# Substitutions in an antibody Fv against the ParE toxin

The target is the ParE toxin of the type II toxin-antitoxin system parDE from Comamonadaceae.

Target sequence: MLDIVFRESALRQVQDAQGWYDMQRAGLGAEFARSVEAVVHRIARQPEGAPLVWEDVRRAHLRRFPYSVFYLVEFDRVVVLSCMHQRRDPAGWPSSAA

Starting Fv, numbered sequentially along each chain: VH: QVQLVQSGAEVKKPGASVKVSCKAFGYTFTSRAIHWVRQAPGQGLEWVGWIYPKNGNTNYAQKFQGRVTMTRDTSISTAYMELSRLRSDDTAVYYCARFNLARMAFLIWGQGTMVTVSS VL: DIQMTQSPSSVSASVGDRVTIACRASESIGNDLNWYQQRPGKAPQLLIYAASTLHSGVPSRFSGSGSGTDFTLTINSLQPEDFATYYCQQADINTATFGGGTKLEIK

Here is the predicted structure of the unmutated complex.
């Protein structure tokens, strides 16, 4: 299993989403955080399991939440570049909504 | 070796258009966006936009929206930047560059193309 | 969007001096900050990424520090080949914003 590293901007995105879900219902942010941990664990086990969506960037969907984790597989690690709502794909990238 | 080689210097009059080319070597051209960055004489670096050659999608800086068009020809691994309705303040060196995702930085630059806009 | 402000716009220094260049972001960017060196007539070259990490082959006299909004590039013992213009850049996978540059001149 490769080590997982988050860029600081990706950590902020996770924290912001977690905070937003807590405002919707107590404990929901913790459920979101666990869903992020679960997808990261799947990525660590099978780094190339998720499809390429732009350049070498892969996209993995969270279970039960409409968020995706975008990541890069390096020689010795996985780098999480962003965690964003599926309707907020960057300009010029394929949509994550389907 | 990964390399970006640009077309030669251009001299244009105000109101004309210029099209600069950037030929890629040493990697799969369709796999990486090509960015364009310009630099007026004695001035700083200014990001113009990018094109993703696989699908032709683009993202332009707001300042250039409506005047810049980026295209590519995948059969010759070449990206193009065209700037229309030129004015004297478009005089600059225009660089193509590749963004490296691991470092989140520009590592590979073309040699630059001087575009001079004068009467 | 993000504004990147560099200071000073130029600096004169002697070989062996310590030189410090500042860069400020209009809002917090964490450590998403790069430094480039551009010698006259050449394309920019990466010096430092992620605010403080030296790019391969960059001499150890270069260092970067800071996070959030305030960043510095330091050259500890200025060498003749360090005459160049230095740019900070906000790192983003979709766009890029450069600082205005700092021209380093020898006395």
């Amino acid at each position: 299993m490769l080590d997982i590293v988050f860029r600081e901007s990706a950590l902020r995105q996770v924290q912001d989403a977690q905070g937003w879900y807590d405002m919707q219902r107590a404990g929901l942010g913790a459920e979101f955080a666990r869903s992020v941990e679960a997808v990261v664990h799947r990525i660590a086990r099978q780094p190339e399991g998720a499809p390429l969506v732009w350049e070498d960037v892969r996209r993995a969907h969270l279970r039960r939440f409409p968020y995706s984790v975008f990541y890069l597989v390096e020689f010795d690690r996985v780098v999480v570049l962003s965690c964003m709502h599926q309707r907020r794909d960057p300009a010029g990238w394929p949509s994550s909504a389907a | 070796q990964v390399q970006l080689v640009q077309s030669g210097a251009e001299v244009k009059k105000p109101g004309a258009s210029v099209k600069v080319s950037c030929k890629a070597f040493g990697y799969t051209f369709t796999s990486r966006a090509i960015h364009w960055v310009r630099q007026a004489p004695g001035q700083g670096l200014e990001w113009v936009g990018w094109i993703y050659p696989k699908n032709g999608n683009t993202n332009y800086a707001q300042k250039f929206q409506g005047r810049v068009t980026m295209t590519r020809d995948t059969s010759i691994s070449t990206a193009y930047m065209e700037l229309s309705r030129l004015r004297s303040d478009d005089t600059a060196v225009y660089y193509c560059a590749r963004f490296n995702l691991a470092r989140m930085a520009f590592l590979i630059w073309g040699q630059g193309t001087m575009v001079t806009v004068s009467s | 969007d993000i504004q990147m402000t560099q200071s000073p716009s130029s600096v004169s220094a002697s070989v062996g001096d310590r030189v410090t260049i500042a860069c400020r972001a209009s809002e917090s960017i964490g450590n998403d900050l790069n430094w480039y060196q551009q010698r006259p007539g050449k394309a920019p070259q990466l010096l430092i990424y992620a605010a403080s990490t030296l790019h391969s082959g960059v001499p150890s006299r270069f260092s970067g520090s800071g996070s959030g909004t305030d960043f510095t590039l330091t050259i500890n013992s200025l060498q003749p080949e360090d005459f160049a213009t230095y740019y900070c850049q906000q790192a983003d996978i979709n766009t890029a914003t450069f600082g205005g540059g700092t021209k380093l001149e020898i006395k």

Every structure and outcome here comes from computational prediction, and none has been measured in an experiment.

## 1. Leucine in place of light Asp32

With the starting design as the reference, leucine in place of light Asp32, in CDR-L1, is expected to hurt. The substitution trades a negative charge for a hydrocarbon side chain. Neither design is placed reliably on the target, so contacts cannot explain the difference.

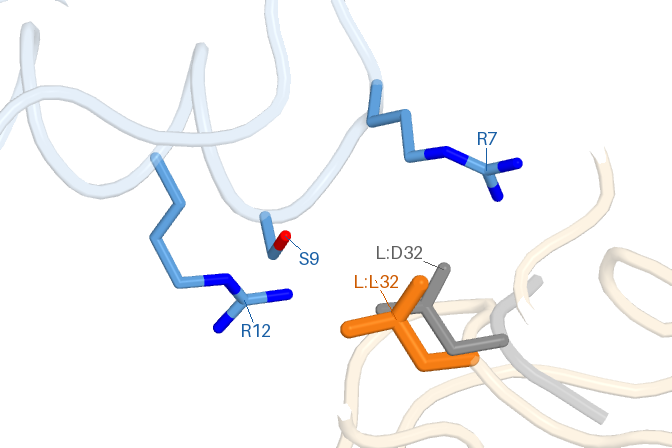
Leucine (orange) in place of light Asp32 (gray), with target Arg7, Ser9 and Arg12 (blue). The close-ups each come from a single predicted structure, whose polar contacts are dashed; some don't hold up in repeat predictions, and the text doesn't count them.

## 2. Leucine in place of light Gly30

Leucine in place of light Gly30, also in CDR-L1, comes out ahead in the prediction. The complex now has a defined arrangement, with the leucine resting against Glu8 and Ser9 on a target helix. Glycine has no side chain, so the added surface probably helps seat the loop. This variant becomes the reference.

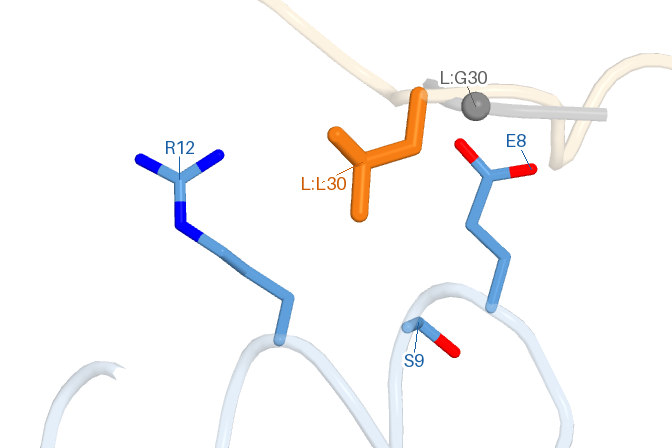
Leucine in place of light Gly30, with target Glu8, Ser9 and Arg12.

## 3. Phenylalanine in place of heavy Leu101

The variant with phenylalanine in place of heavy Leu101, in CDR-H3, is expected to be a much weaker binder. Leucine lies against target Glu55 and Leu72, whereas the variant has no dependable docking position. The larger, rigid ring may not fit the same space.

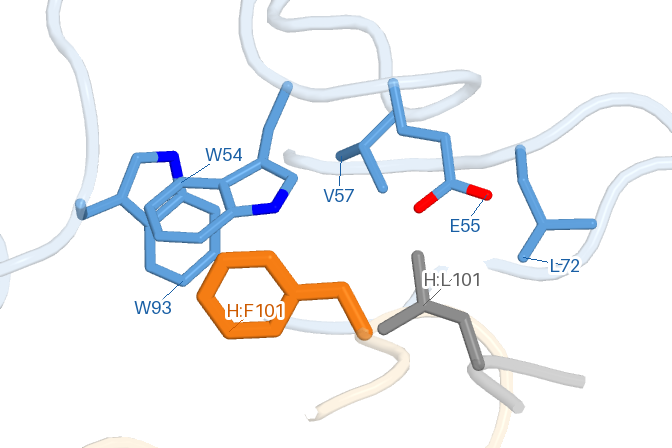
Phenylalanine in place of heavy Leu101, with target Trp54, Glu55, Val57, Leu72 and Trp93.

## 4. Valine in place of heavy Leu101

Valine in place of heavy Leu101 falls far behind in the prediction. The placement of the Fv again becomes uncertain. Valine is shorter and branches nearer the backbone, so it may fail to reach target Glu55 and Leu72. Taken with phenylalanine, it suggests that this site needs leucine's shape as well as its hydrophobicity.

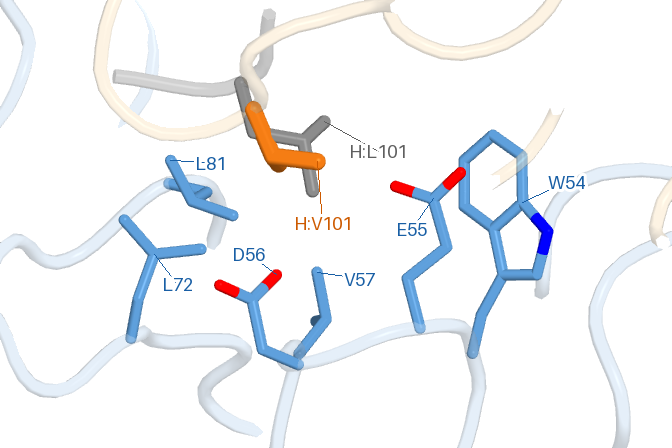
Valine in place of heavy Leu101, with target Trp54, Glu55, Asp56, Val57, Leu72 and Leu81.

## 5. Asparagine in place of light Asp32

Asparagine in place of light Asp32 is expected to hurt greatly. In the reference, the aspartate forms a salt bridge with target Arg7 and a hydrogen bond to target Ser9. With asparagine, no clear binding mode emerges. Because the amide has nearly the same shape but is neutral, charge is probably what matters.

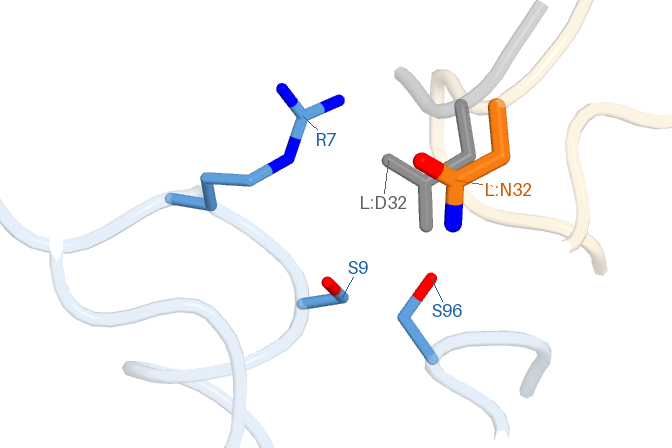
Asparagine in place of light Asp32, with target Arg7, Ser9 and Ser96.

## 6. Serine in place of light Ile93

With serine in place of light Ile93, in CDR-L3, the Fv is expected to be a far weaker binder. Isoleucine nestles against target Leu81 and Trp93, and the serine variant cannot be positioned with confidence. A small polar side chain is likely a poor cover for this hydrophobic patch.

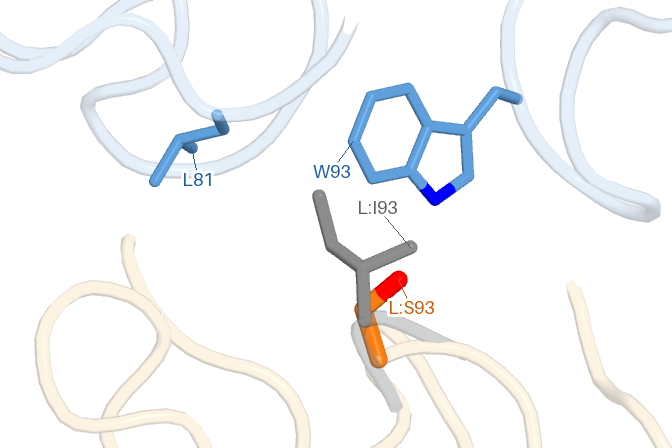
Serine in place of light Ile93, overlaid on the reference pose, with target Leu81 and Trp93.

## 7. Lysine in place of heavy Tyr52

Lysine in place of heavy Tyr52, in CDR-H2, comes out behind in the prediction. The tyrosine leans on target Trp54 and Glu55 and hydrogen-bonds to the Glu55 backbone. Lysine could in principle pair with that glutamate, but its complex is poorly defined. A flexible cation apparently cannot stand in for the ring and its hydroxyl.

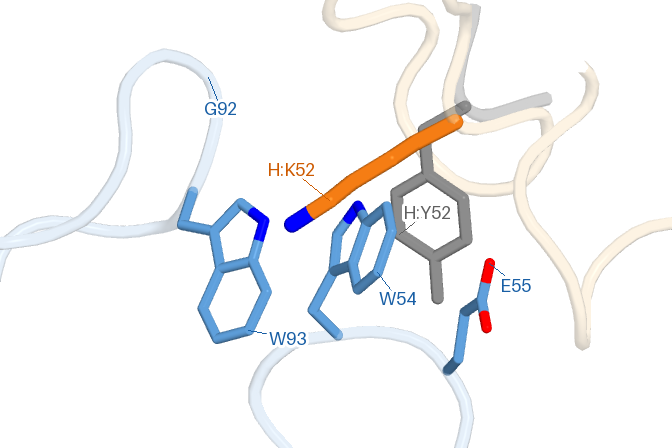
Lysine in place of heavy Tyr52, overlaid on the reference pose, with target Trp54, Glu55, Gly92 and Trp93.

## 8. Phenylalanine in place of heavy Tyr52

Phenylalanine in place of heavy Tyr52 is expected to hurt severely. Only the hydroxyl is removed, yet the docking becomes unreliable. Both replacements lack this group, which suggests that its bond to the target Glu55 backbone is important. The contacts do not explain why phenylalanine fares worse than lysine.

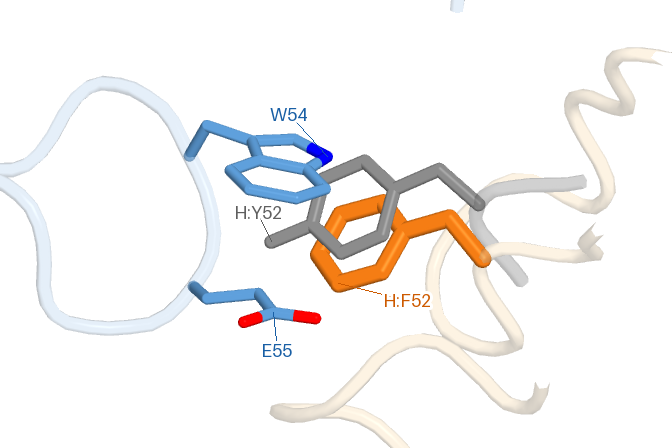
Phenylalanine in place of heavy Tyr52, with target Trp54 and Glu55.

## 9. Threonine in place of heavy Asn57

Threonine in place of heavy Asn57, in CDR-H2, is expected to help. Asparagine touches target Gly92 and hydrogen-bonds to its backbone, while threonine makes no lasting contact. The Fv shifts: heavy Trp50 leaves Gly92 for target Pro94, and light Ile93 and Asn94 also settle against that proline. Releasing one hydrogen bond may thus allow better packing elsewhere. The reference now carries light Leu30 and heavy Thr57.

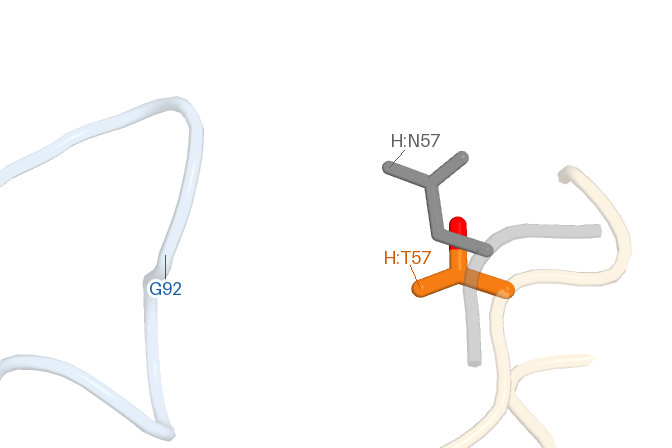
Threonine in place of heavy Asn57, with target Gly92.

## 10. Lysine in place of light Asp32

The prediction puts lysine in place of light Asp32 far behind the new reference. The acid that pairs with target Arg7 gives way to a positive charge that would probably repel it, and no trustworthy complex results. All three replacements at this position remove the negative charge, a likely common cause of their losses.

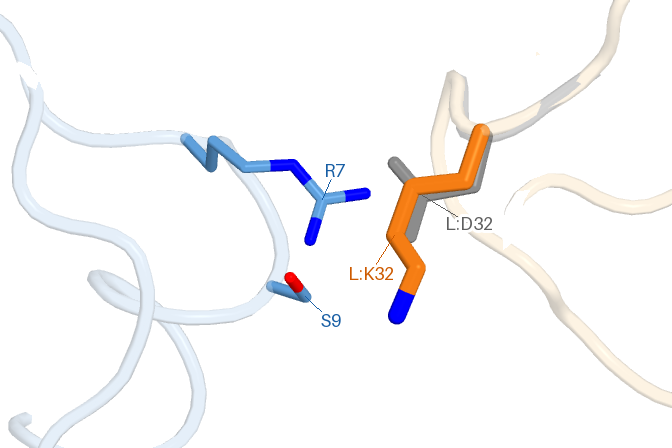
Lysine in place of light Asp32, overlaid on the reference pose, with target Arg7 and Ser9.

## 11. Glutamate in place of heavy Arg103

Glutamate in place of heavy Arg103, in CDR-H3, is expected to give a weaker binder. Arginine forms a salt bridge with target Glu74, although it also lies near the like charge of target Arg77. Glutamate loses the bridge and only grazes target Arg7. The pairing with Glu74 seems to outweigh any repulsion from Arg77.

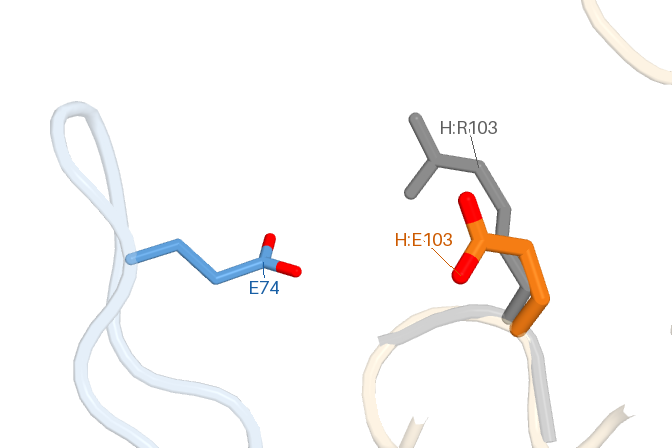
Glutamate in place of heavy Arg103, with target Glu74.

## 12. Asparagine in place of light Asp92

The variant with asparagine in place of light Asp92, in CDR-L3, is expected to be a stronger binder. Both side chains merely brush target Ala98, so direct contacts do not explain the gain. Elsewhere, heavy Leu101 gains packing with target Trp54, while light Ile93 loses its packing with target Trp93, as does light Asn94 with target Pro94. Removing the charge may act indirectly. The substitution joins the other two in the reference.

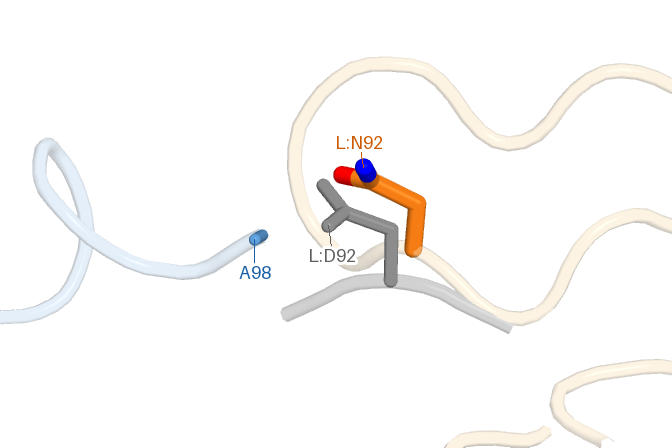
Asparagine in place of light Asp92, with target Ala98.

## 13. Aspartate in place of heavy Met104

Aspartate in place of heavy Met104, in CDR-H3, comes out far behind in the prediction. Methionine lies against target Arg7. Aspartate keeps that contact and adds a salt bridge, and the heavy Leu101 backbone gains a hydrogen bond to the same arginine. However, light Asp32 loses its own bridge to Arg7, and heavy Leu101 no longer rests on target Glu55. The new acid probably competes for an arginine that already has a better-placed partner.

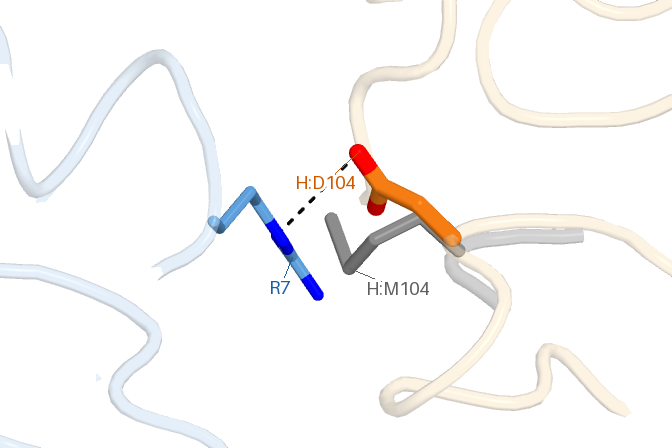
Aspartate in place of heavy Met104, with target Arg7.

## 14. Aspartate in place of light Leu30

Aspartate in place of light Leu30 is expected to hurt badly. In the reference, leucine spans target Glu8, Ser9 and Arg12. Aspartate still touches Glu8 and forms a salt bridge with Arg12, but loses Ser9, and the Fv moves. Light Asn31 loses its hydrogen bond to Glu8, and target Pro94 loses both its packing with light Ile93 and its hydrogen bond from light Asn94. One new ion pair appears too little to repay that disruption.

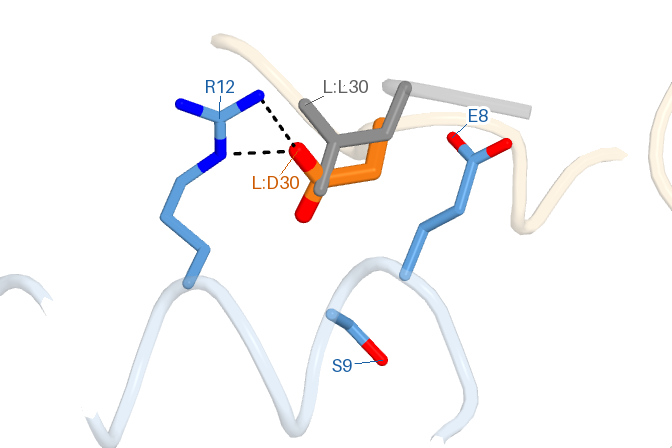
Aspartate in place of light Leu30, with target Glu8, Ser9 and Arg12.

## 15. Leucine in place of light Asn94

With leucine in place of light Asn94, in CDR-L3, a much weaker binder is expected. The asparagine donates a hydrogen bond to the backbone of target Pro94. Leucine's side chain has no donor and instead sits against target Ser95, which is probably a poor exchange for a directional bond.

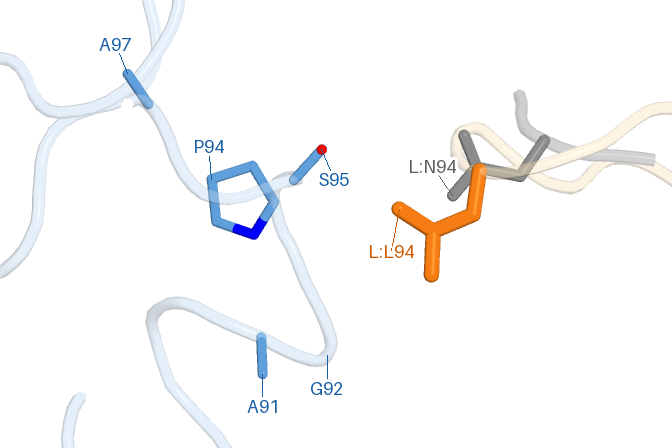
Leucine in place of light Asn94, with target Ala91, Gly92, Pro94, Ser95 and Ala97.

## What the predictions favor

The best design is variant 12, which combines light Leu30, heavy Thr57 and light Asn92. It comes out far ahead of the starting Fv in the prediction, and its interface is modelled with moderate confidence.

Final Fv: VH: QVQLVQSGAEVKKPGASVKVSCKAFGYTFTSRAIHWVRQAPGQGLEWVGWIYPKNGTTNYAQKFQGRVTMTRDTSISTAYMELSRLRSDDTAVYYCARFNLARMAFLIWGQGTMVTVSS VL: DIQMTQSPSSVSASVGDRVTIACRASESILNDLNWYQQRPGKAPQLLIYAASTLHSGVPSRFSGSGSGTDFTLTINSLQPEDFATYYCQQANINTATFGGGTKLEIK

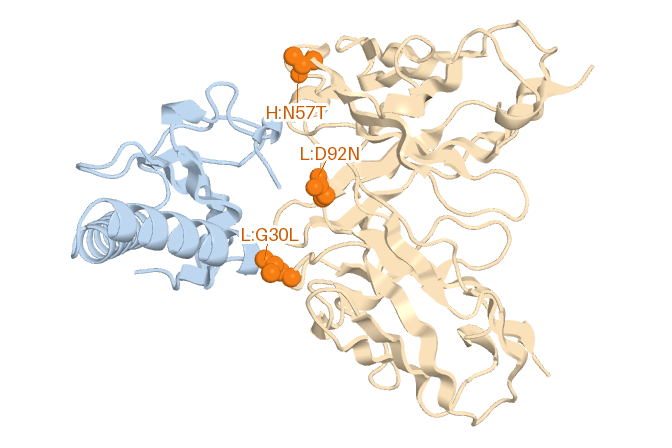
The whole final complex, with the target in pale blue, the Fv in pale orange and the side chains that differ from the start as orange spheres.

Around the target's Trp54 loop, the predictions favor closely fitted hydrophobic and aromatic side chains. Heavy Leu101 contacts target Trp54, Glu55, Leu72 and Trp93, while heavy Trp50 and light Ile93 each span target Trp54 and Pro94. Hydrogen bonds to the target backbone call for tyrosine at heavy 52 and asparagine at light 94. Heavy Arg32 pairs with target Asp56 and the heavy Ala33 backbone bonds to target Glu55, though neither heavy position is varied here.

Near the target's N-terminal helix, the favored arrangement is leucine at light 30, a hydrogen bond from light Asn31 to target Glu8, and a single acid for target Arg7: light Asp32, with neutral heavy Met104 alongside. Arginine is preferred to glutamate at heavy 103. Threonine at heavy 57 and asparagine at light 92 are favored despite making little or no contact.

The predictions argue against resizing heavy Leu101, making light Ile93 small and polar, removing the hydrogen-bond donors at heavy 52 and light 94, or giving up the charge at light 32. They also disfavor new salt bridges that come at the cost of several existing contacts.